# Designing an antibody Fv against a P-II nitrogen regulator

The target is a bacterial protein of the P-II nitrogen regulator family. The site covers two largely helical, glutamate-rich stretches and their adjoining loops.

Target sequence: MAVVLLAIVLGDSKGLEEILEGFLELGIQGATVLQAEGMGEFLSEEVPIFAGLRSLFPGRDGRHRLILSVTERTKAQEAVAIVERTVGPLDGRGAGIAFTLPVESLWGLAREL

Starting Fv: VH: EVKLEESGGGLVQPGGSMKLSCAASGFNFKRRNMDWVRQSPEKGLEWVAEIANEARDNAIHYAESVKGRFTVSRDDSKSSVYLQMNSLRAEDTGIYYCSGLLSRYWGQGTLVTVSA VL: QVVLTQSPGIMSASPGEKVTITCSASSSGGLFYWFQQKPGTSPKLWIYSTSSLESGVPARFRGSGSGTSYSLTISRMEAEDAATYYCQQLLIYYSTFGGGTKLEIK

In silico complex, binder last:
């Protein structure tokens, strides 16, 4: 059974609670959520000549979210399906991005990840 | 405890109209997609329509077989979803269910019979 | 446009016999579920996420598959397993069901 690190980057926190509830409903019981800053948001906030372009970048309130979950590959694929059913297609309208990385070694497995 | 309860079914003539209701409780209704699914002996289970959660601005999608004749709506303040069925045909006869929480929960269904 | 082809439509099995029901999707993706339905009742979620058993489902049931090919297997048929089984594919905008398999006990 292949274990992967699932990473999901969302442009804002809209739908986050519904996504996490959907994960639990599919048996994905472990995820870490981090607040993150996107490149476009950083440039519009930290470089004054781009300040007028703030409306053109995703994550308008600085609330990009990164969801990390170590899970089985098939569960990760289904987790992405949950995300898209909640916020819409990831490759449309800049809702976010998702990807997996294979996990070579795992320590500290929580019960029922 | 999640509960879904359909109502509004009955006998109707071809070309007629009928509105079904589904009352939901036990979960955060506005955050969840809701679906209508129907069942007949000839076709088994058939997905009819979805009305999406608040995060997707309650976007609506229909099965091709009902598009243009059926309208789904929701009232989040009443935790209810509705199915307005117009221009009914014999092949629309069946038991109509609402379902939610990724198809985990279903109501008992309400029978719609379209017959002359 | 998405079609689930479920096979067989009807089958009988003796107690203790292995049963396999298949479901083939016209396109991959989404979530795959199985439902059990007995006469006079609503469909019950039986297997979710391809292979996970819903609470209360006997361990003799198994779900498997990937891509466009999925199956439900009962390792040893019991009388209580006689029912109609449906597969479902949940996609972003649409959902579709297989045609159903009526499983009877001999």
């Amino acid at each position: 059974m292949a274990v992967v690190l699932l990473a999901i980057v969302l442009g804002d926190s809209k739908g986050l609670e519904e996504i996490l509830e959907g994960f639990l409903e599919l048996g994905i019981q472990g995820a870490t959520v981090l607040q993150a800053e996107g490149m476009g948001e950083f440039l519009s906030e930290e470089v004054p000549i781009f300040a007028g372009l703030r409306s053109l970048f995703p994550g308008r309130d600085g609330r990009h979210r990164l969801i990390l979950s170590v899970t089985e590959r098939t569960k990760a694929q289904e987790a992405v399906a949950i995300v898209e059913r909640t916020v819409g297609p990831l490759d449309g309208r800049g809702a976010g991005i998702a990807f997996t990385l294979p996990v070579e070694s795992l320590w500290g497995l929580a019960r029922e990840l | 405890e999640v509960k879904l309860e359909e109502s509004g079914g009955g006998l109707v003539q071809p070309g007629g109209s009928m509105k079904l209701s589904c009352a939901a409780s036990g979960f955060n209704f506005k955050r969840r997609n809701m679906d209508w699914v129907r069942q007949s002996p000839e076709k088994g289970l058939e997905w009819v329509a979805e009305i999406a959660n608040e995060a997707r601005d309650n976007a609506i999608h229909y099965a091709e077989s009902v598009k243009g004749r059926f309208t789904v709506s929701r009232d989040d303040s009443k935790s209810s979803v509705y199915l307005q069925m117009n221009s009914l045909r014999a092949e629309d006869t069946g038991i109509y269910y609402c379902s939610g929480l990724l198809s985990r929960y279903w109501g008992q269904g309400t029978l719609v019979t379209v017959s002359a | 446009q998405v079609v689930l082809t479920q096979s067989p439509g009807i089958m009988s099995a003796s107690p203790g016999e292995k049963v396999t029901i298949t479901c083939s999707a016209s396109s991959s993706g989404g979530l795959f579920y199985w439902f059990q339905q007995k006469p006079g009742t609503s469909p019950k979620l039986w297997i979710y996420s391809t292979s996970s058993l819903e609470s209360g489902v006997p361990a003799r049931f198994r779900g498997s598959g990937s891509g466009t090919s999925y199956s439900l297997t009962i390792s040893r048929m019991e009388a209580e397993d006689a029912a109609t089984y449906y597969c479902q594919q949940l996609l972003i905008y649409y959902s579709t069901f297989g045609g159903g398999t009526k499983l009877e006990i001999k």

Numbering runs sequentially along each chain. The structures are models, and every effect on binding is a prediction drawn from them. Each design is compared with the baseline, the best design up to that point.

## Around target Arg85

Design 1 is heavy-chain p.Arg56Met + p.Leu102Tyr. The arginine hydrogen-bonds to target Arg85's backbone and packs against Thr86 and Val87, while the leucine contacts target Ile82. Predicted binding is essentially unchanged, so the baseline stays. Methionine gives up the hydrogen bond but adds target Gly88, and tyrosine adds target Gly22. Extra packing may offset the missing bond.

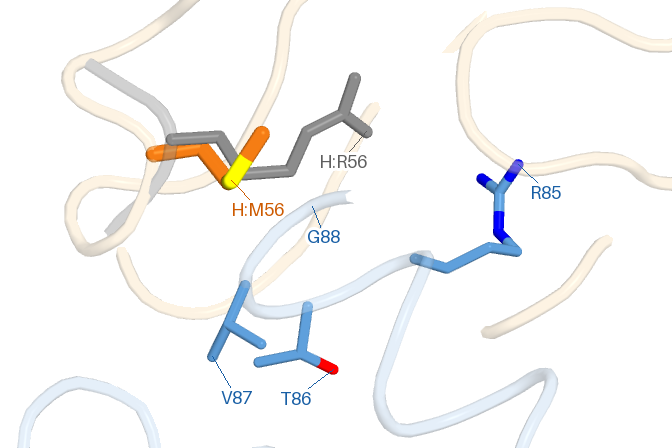
Heavy-chain p.Arg56Met beside target Arg85 to Gly88, with the old side chain gray, the new one orange and target residues blue. In every panel, a dashed line is a polar contact in that particular model; the text follows the consensus of the predictions, so the two can differ.

Design 2, light-chain p.Leu90Arg + p.Leu91Phe, replaces two neighbors of target Arg85: the first packs against it, and the second hydrogen-bonds to it through the backbone. The result is a large predicted loss. No reliable pose emerges, though placing one arginine beside another could cause repulsion.

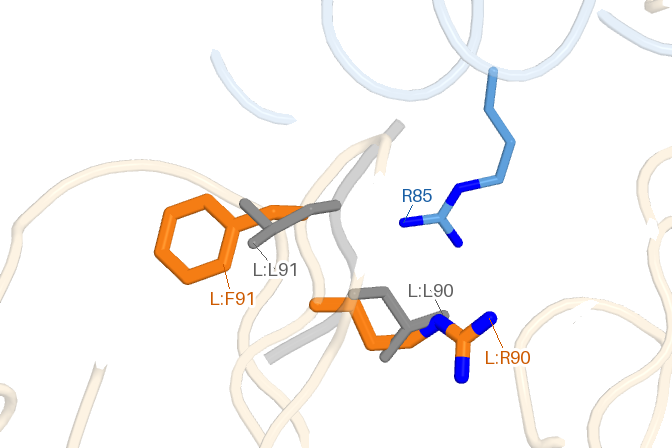
Light-chain p.Leu90Arg + p.Leu91Phe near target Arg85.

Design 3 combines heavy-chain p.Asn53Leu + p.Leu101Thr with light-chain p.Leu31Gln + p.Leu90Val. The original heavy-chain residues only graze the target. Light-chain Leu31 packs against target Leu26, Glu78 and Ala81, and light-chain Leu90 against target Arg85. This is expected to be a much weaker binder. Its placement is uncertain, and removing three leucines may cost too much nonpolar contact.

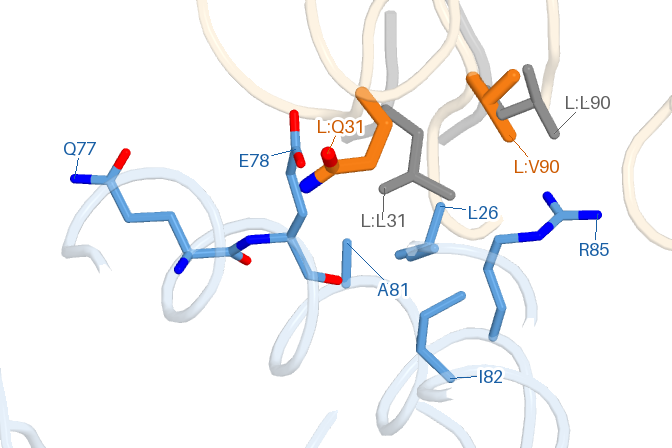
Light-chain p.Leu31Gln + p.Leu90Val, overlaid on the earlier pose, near target Leu26, Glu78, Ala81 and Arg85.

## The Lys14 loop and the Glu78 helix

Design 4, heavy-chain p.Ala55Leu, enlarges a residue resting on target Lys14. It is predicted to improve binding and becomes the baseline. Leucine keeps that contact, plausibly covering more of the lysine's hydrocarbon stem. Elsewhere, heavy-chain Asp35 gains a salt bridge to target Arg85, heavy-chain Asn53 bonds to target Thr86's backbone, and heavy-chain Arg31 switches its salt bridge from target Glu17 to Glu18.

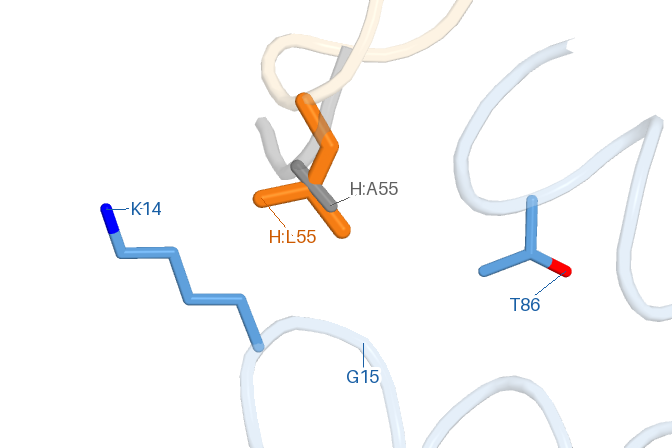
Heavy-chain p.Ala55Leu with target Lys14, Gly15 and Thr86.

Design 5 is light-chain p.Thr50Pro + p.Ser52Tyr + p.Leu90Gly + p.Leu91Val. The threonine and serine hydrogen-bond to target Glu78 and Lys75 respectively, and both leucines contact target Arg85. It is a poorer predicted binder. Valine preserves the backbone bond, but proline and tyrosine lose their predecessors' hydrogen bonds, and glycine makes no lasting contact. Any of these losses could contribute.

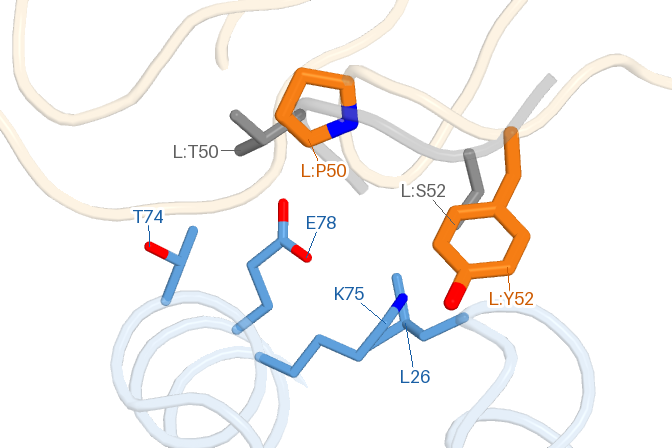
Light-chain p.Thr50Pro + p.Ser52Tyr near target Thr74, Lys75 and Glu78.

Design 6 pairs heavy-chain p.Leu55Pro, at the contact with target Lys14, and light-chain p.Gly30Ala, which brushes target Glu78 and Ala81. A large predicted loss follows. Proline contacts target Gly15 instead, alanine meets target Gln77 and Glu78, and heavy-chain Arg32 loses its salt bridge to target Glu21. Both mutations restrict the backbone and may distort their loops.

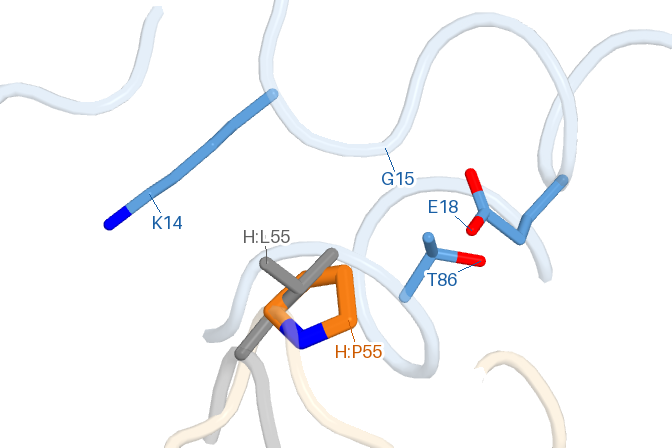
Heavy-chain p.Leu55Pro near target Lys14, Gly15, Glu18 and Thr86.

Design 7 joins heavy-chain p.Leu102Tyr to light-chain p.Tyr48Val + p.Ser49Glu + p.Ser52Asp. The original leucine and tyrosine pack against target Leu26. Both serines hydrogen-bond to target Lys75, and the first also to Glu78. The set is predicted to impair binding. The Leu26 contacts survive and both acids pair with target Lys75, but they also sit near Glu78, where repulsion probably outweighs that benefit.

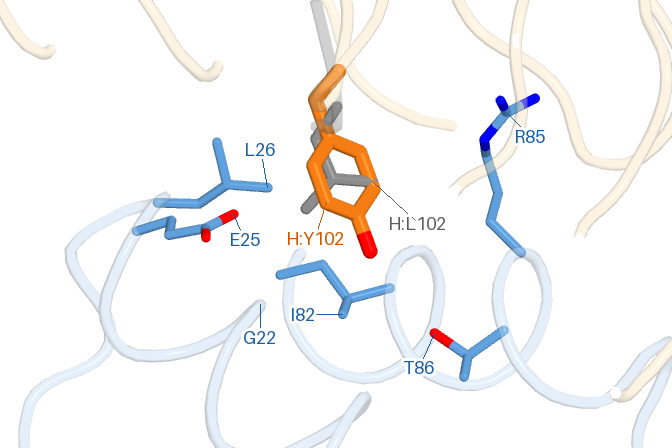
Heavy-chain p.Leu102Tyr with target Leu26 and Ile82 among the surrounding residues.

## The Glu18 helix and the Arg85 region

Design 8, heavy-chain p.Asn33Tyr + p.Arg56Pro, replaces two residues that hydrogen-bond to target Arg85's backbone. The arginine also lies along target Thr86 to Gly88. Expect a much weaker binder. The model offers no dependable pose, but proline lacks arginine's reach and could bend the loop.

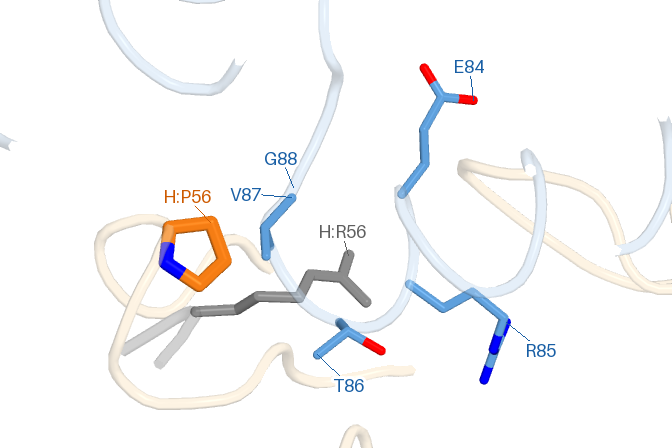
Heavy-chain p.Arg56Pro beside target Glu84 to Gly88.

Design 9 is heavy-chain p.Arg31Lys + p.Arg32Lys. The first arginine forms a salt bridge with target Glu18, the second with Glu21 and Glu25. There is no clear predicted gain or loss, and the baseline stands. Packing on target Glu18 persists, but of these bridges only the one to Glu21 remains, suggesting the others are dispensable.

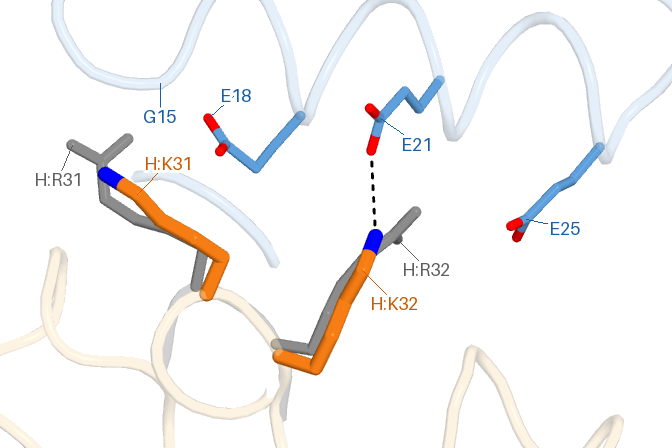
Heavy-chain p.Arg31Lys + p.Arg32Lys facing target Glu18, Glu21 and Glu25.

Design 10 combines heavy-chain p.Asn33Ile with light-chain p.Gly30Ile. The asparagine bonds to target Arg85's backbone, and the glycine skims target Glu78 and Ala81. This is a poorer predicted binder. The isoleucines pack against target Arg85 and against Gln77 and Glu78, respectively, while the hydrogen bond and heavy-chain Asp35's salt bridge disappear. As in design 6, replacing the glycine may disturb its loop.

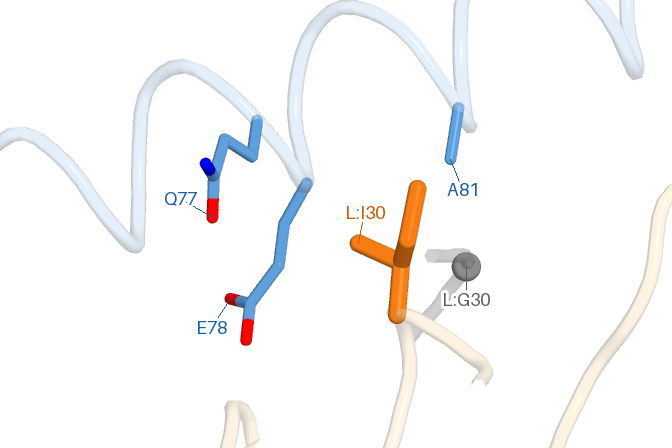
Light-chain p.Gly30Ile near target Gln77, Glu78 and Ala81.

Design 11 is heavy-chain p.Arg56Tyr with light-chain p.Tyr93His, whose original side chains contact target Arg85 to Gly88 and Pro89, respectively. The pair is predicted to impair binding severely. Without a trustworthy pose, the cause is unclear, although a rigid ring may follow the target loop less well than arginine or methionine.

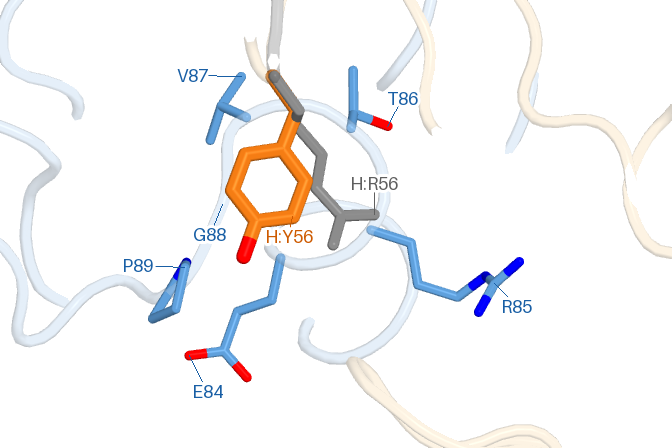
Heavy-chain p.Arg56Tyr beside target Glu84 to Pro89.

Design 12 pairs heavy-chain p.Asn53Ser with light-chain p.Leu91Gly. The asparagine bonds to target Thr86's backbone, and the leucine's backbone bonds to target Arg85. This brings a predicted gain, and both mutations join the baseline. Serine makes no persistent contact, while glycine keeps the backbone bond. Heavy-chain Leu55 now also reaches target Gly15 and Glu18, so the smaller residues may let their neighbors settle closer.

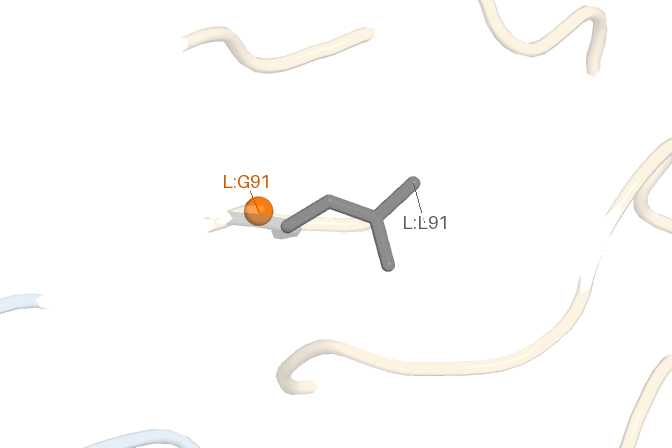
Light-chain p.Leu91Gly, with no target residue near enough to be drawn.

Design 13 is heavy-chain p.Arg31Phe + p.Asn33Trp + p.Glu54Lys + p.Ser103Gly. The arginine pairs with target Glu18, the asparagine bonds to target Arg85's backbone, the glutamate grazes target Lys14, and the serine has no stable contact. It is expected to be a stronger binder, and all four carry forward.

The pose shifts. Phenylalanine lies across target Glu17, Glu18 and Glu21, tryptophan packs against target Ile82 and Arg85, and the other two make no lasting contact. Broad aromatic packing may compensate for lost salt bridges, though no mutation is isolated.

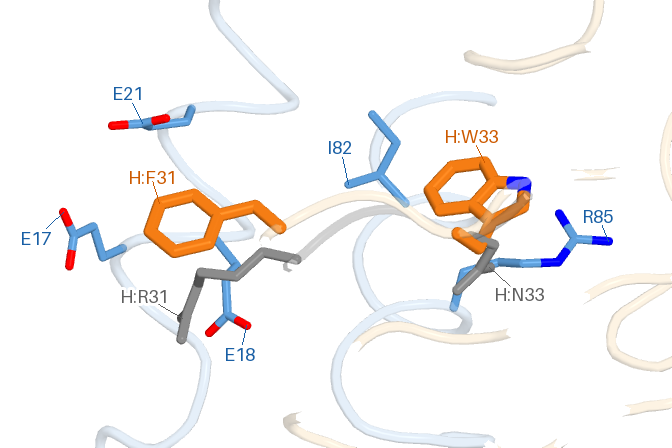
Heavy-chain p.Arg31Phe + p.Asn33Trp, with the old binder overlaid on the new pose, near target Glu17, Glu18, Glu21, Ile82 and Arg85.

## The rim of the interface

Design 14 combines heavy-chain p.Asn28Asp and light-chain p.Ser52Gly, replacing hydrogen-bond partners of target Glu21 and Thr74, respectively. Predicted binding stays about level, and neither is kept. Aspartate puts a like charge beside target Glu21, and glycine hardly reaches Thr74. The contacts do not explain why this costs so little.

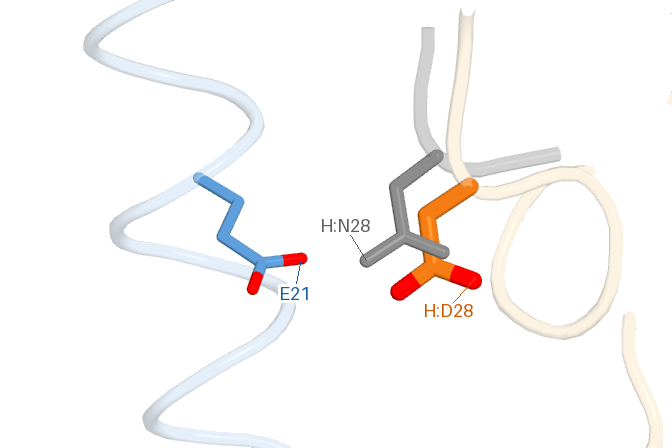
Heavy-chain p.Asn28Asp beside target Glu21.

Design 15, heavy-chain p.Ala52Leu + p.Asn58Tyr, changes two residues with no consistent target contact. It is a better predicted binder and becomes the baseline. Leucine just brushes target Arg85, and tyrosine makes no stable contact. Heavy-chain Ser53 gains a hydrogen bond to target Glu18 and heavy-chain Arg56 gains packing on target Val87, hinting at an indirect effect on loop shape.

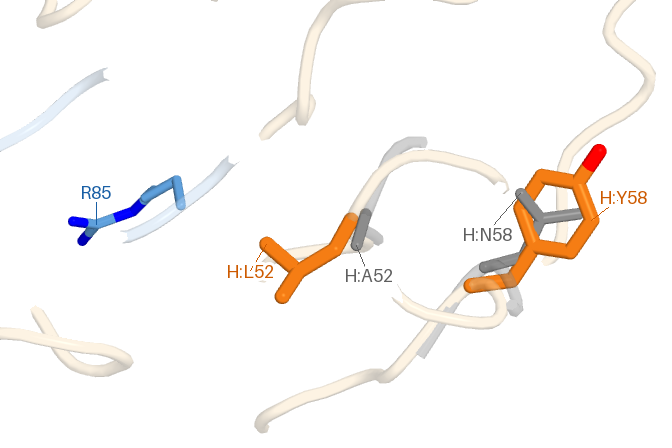
Heavy-chain p.Ala52Leu + p.Asn58Tyr near target Arg85.

## What this target wants

Design 15 is the best overall, with a confidently modeled interface and a large predicted gain over the start.

Final Fv: VH: EVKLEESGGGLVQPGGSMKLSCAASGFNFKFRWMDWVRQSPEKGLEWVAEILSKLRDYAIHYAESVKGRFTVSRDDSKSSVYLQMNSLRAEDTGIYYCSGLLGRYWGQGTLVTVSA VL: QVVLTQSPGIMSASPGEKVTITCSASSSGGLFYWFQQKPGTSPKLWIYSTSSLESGVPARFRGSGSGTSYSLTISRMEAEDAATYYCQQLGIYYSTFGGGTKLEIK

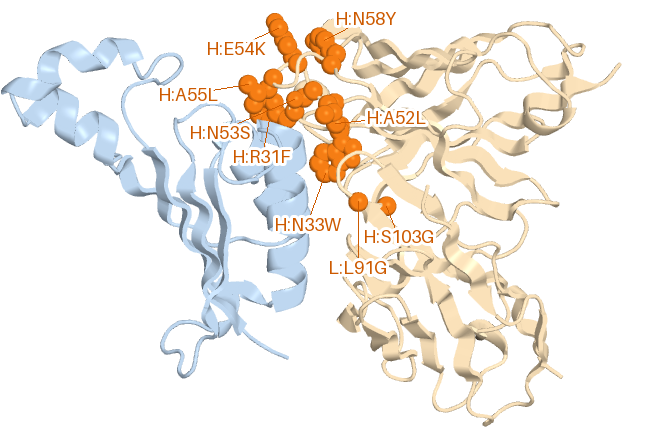
The final complex, with the target pale blue, the binder pale orange and side chains that differ from the start as orange spheres.

The predictions favor surrounding target Arg85 with an acid at heavy-chain 50, tryptophan at heavy-chain 33 and a backbone hydrogen bond from light-chain 91, where glycine suffices. Along target Lys14 to Glu21, they favor nonpolar packing from heavy-chain Leu55 and Phe31. Only the leucine's benefit is shown in isolation.

Target Thr86 to Pro89 appears to suit a long, flexible side chain at heavy-chain 56, alongside light-chain Ile92 and Tyr93. Around target Thr74 to Glu78, the models favor hydrogen-bonding serines and tyrosines at light-chain 33, 48, 49 and 52, packing from light-chain Leu31, and a salt bridge from heavy-chain Arg104.

They argue against acids near target Glu78, proline at heavy-chain 55 or 56, tyrosine at heavy-chain 56, and replacing light-chain Gly30 or Leu90. Each of these warnings comes from combined mutations, so individual blame remains uncertain.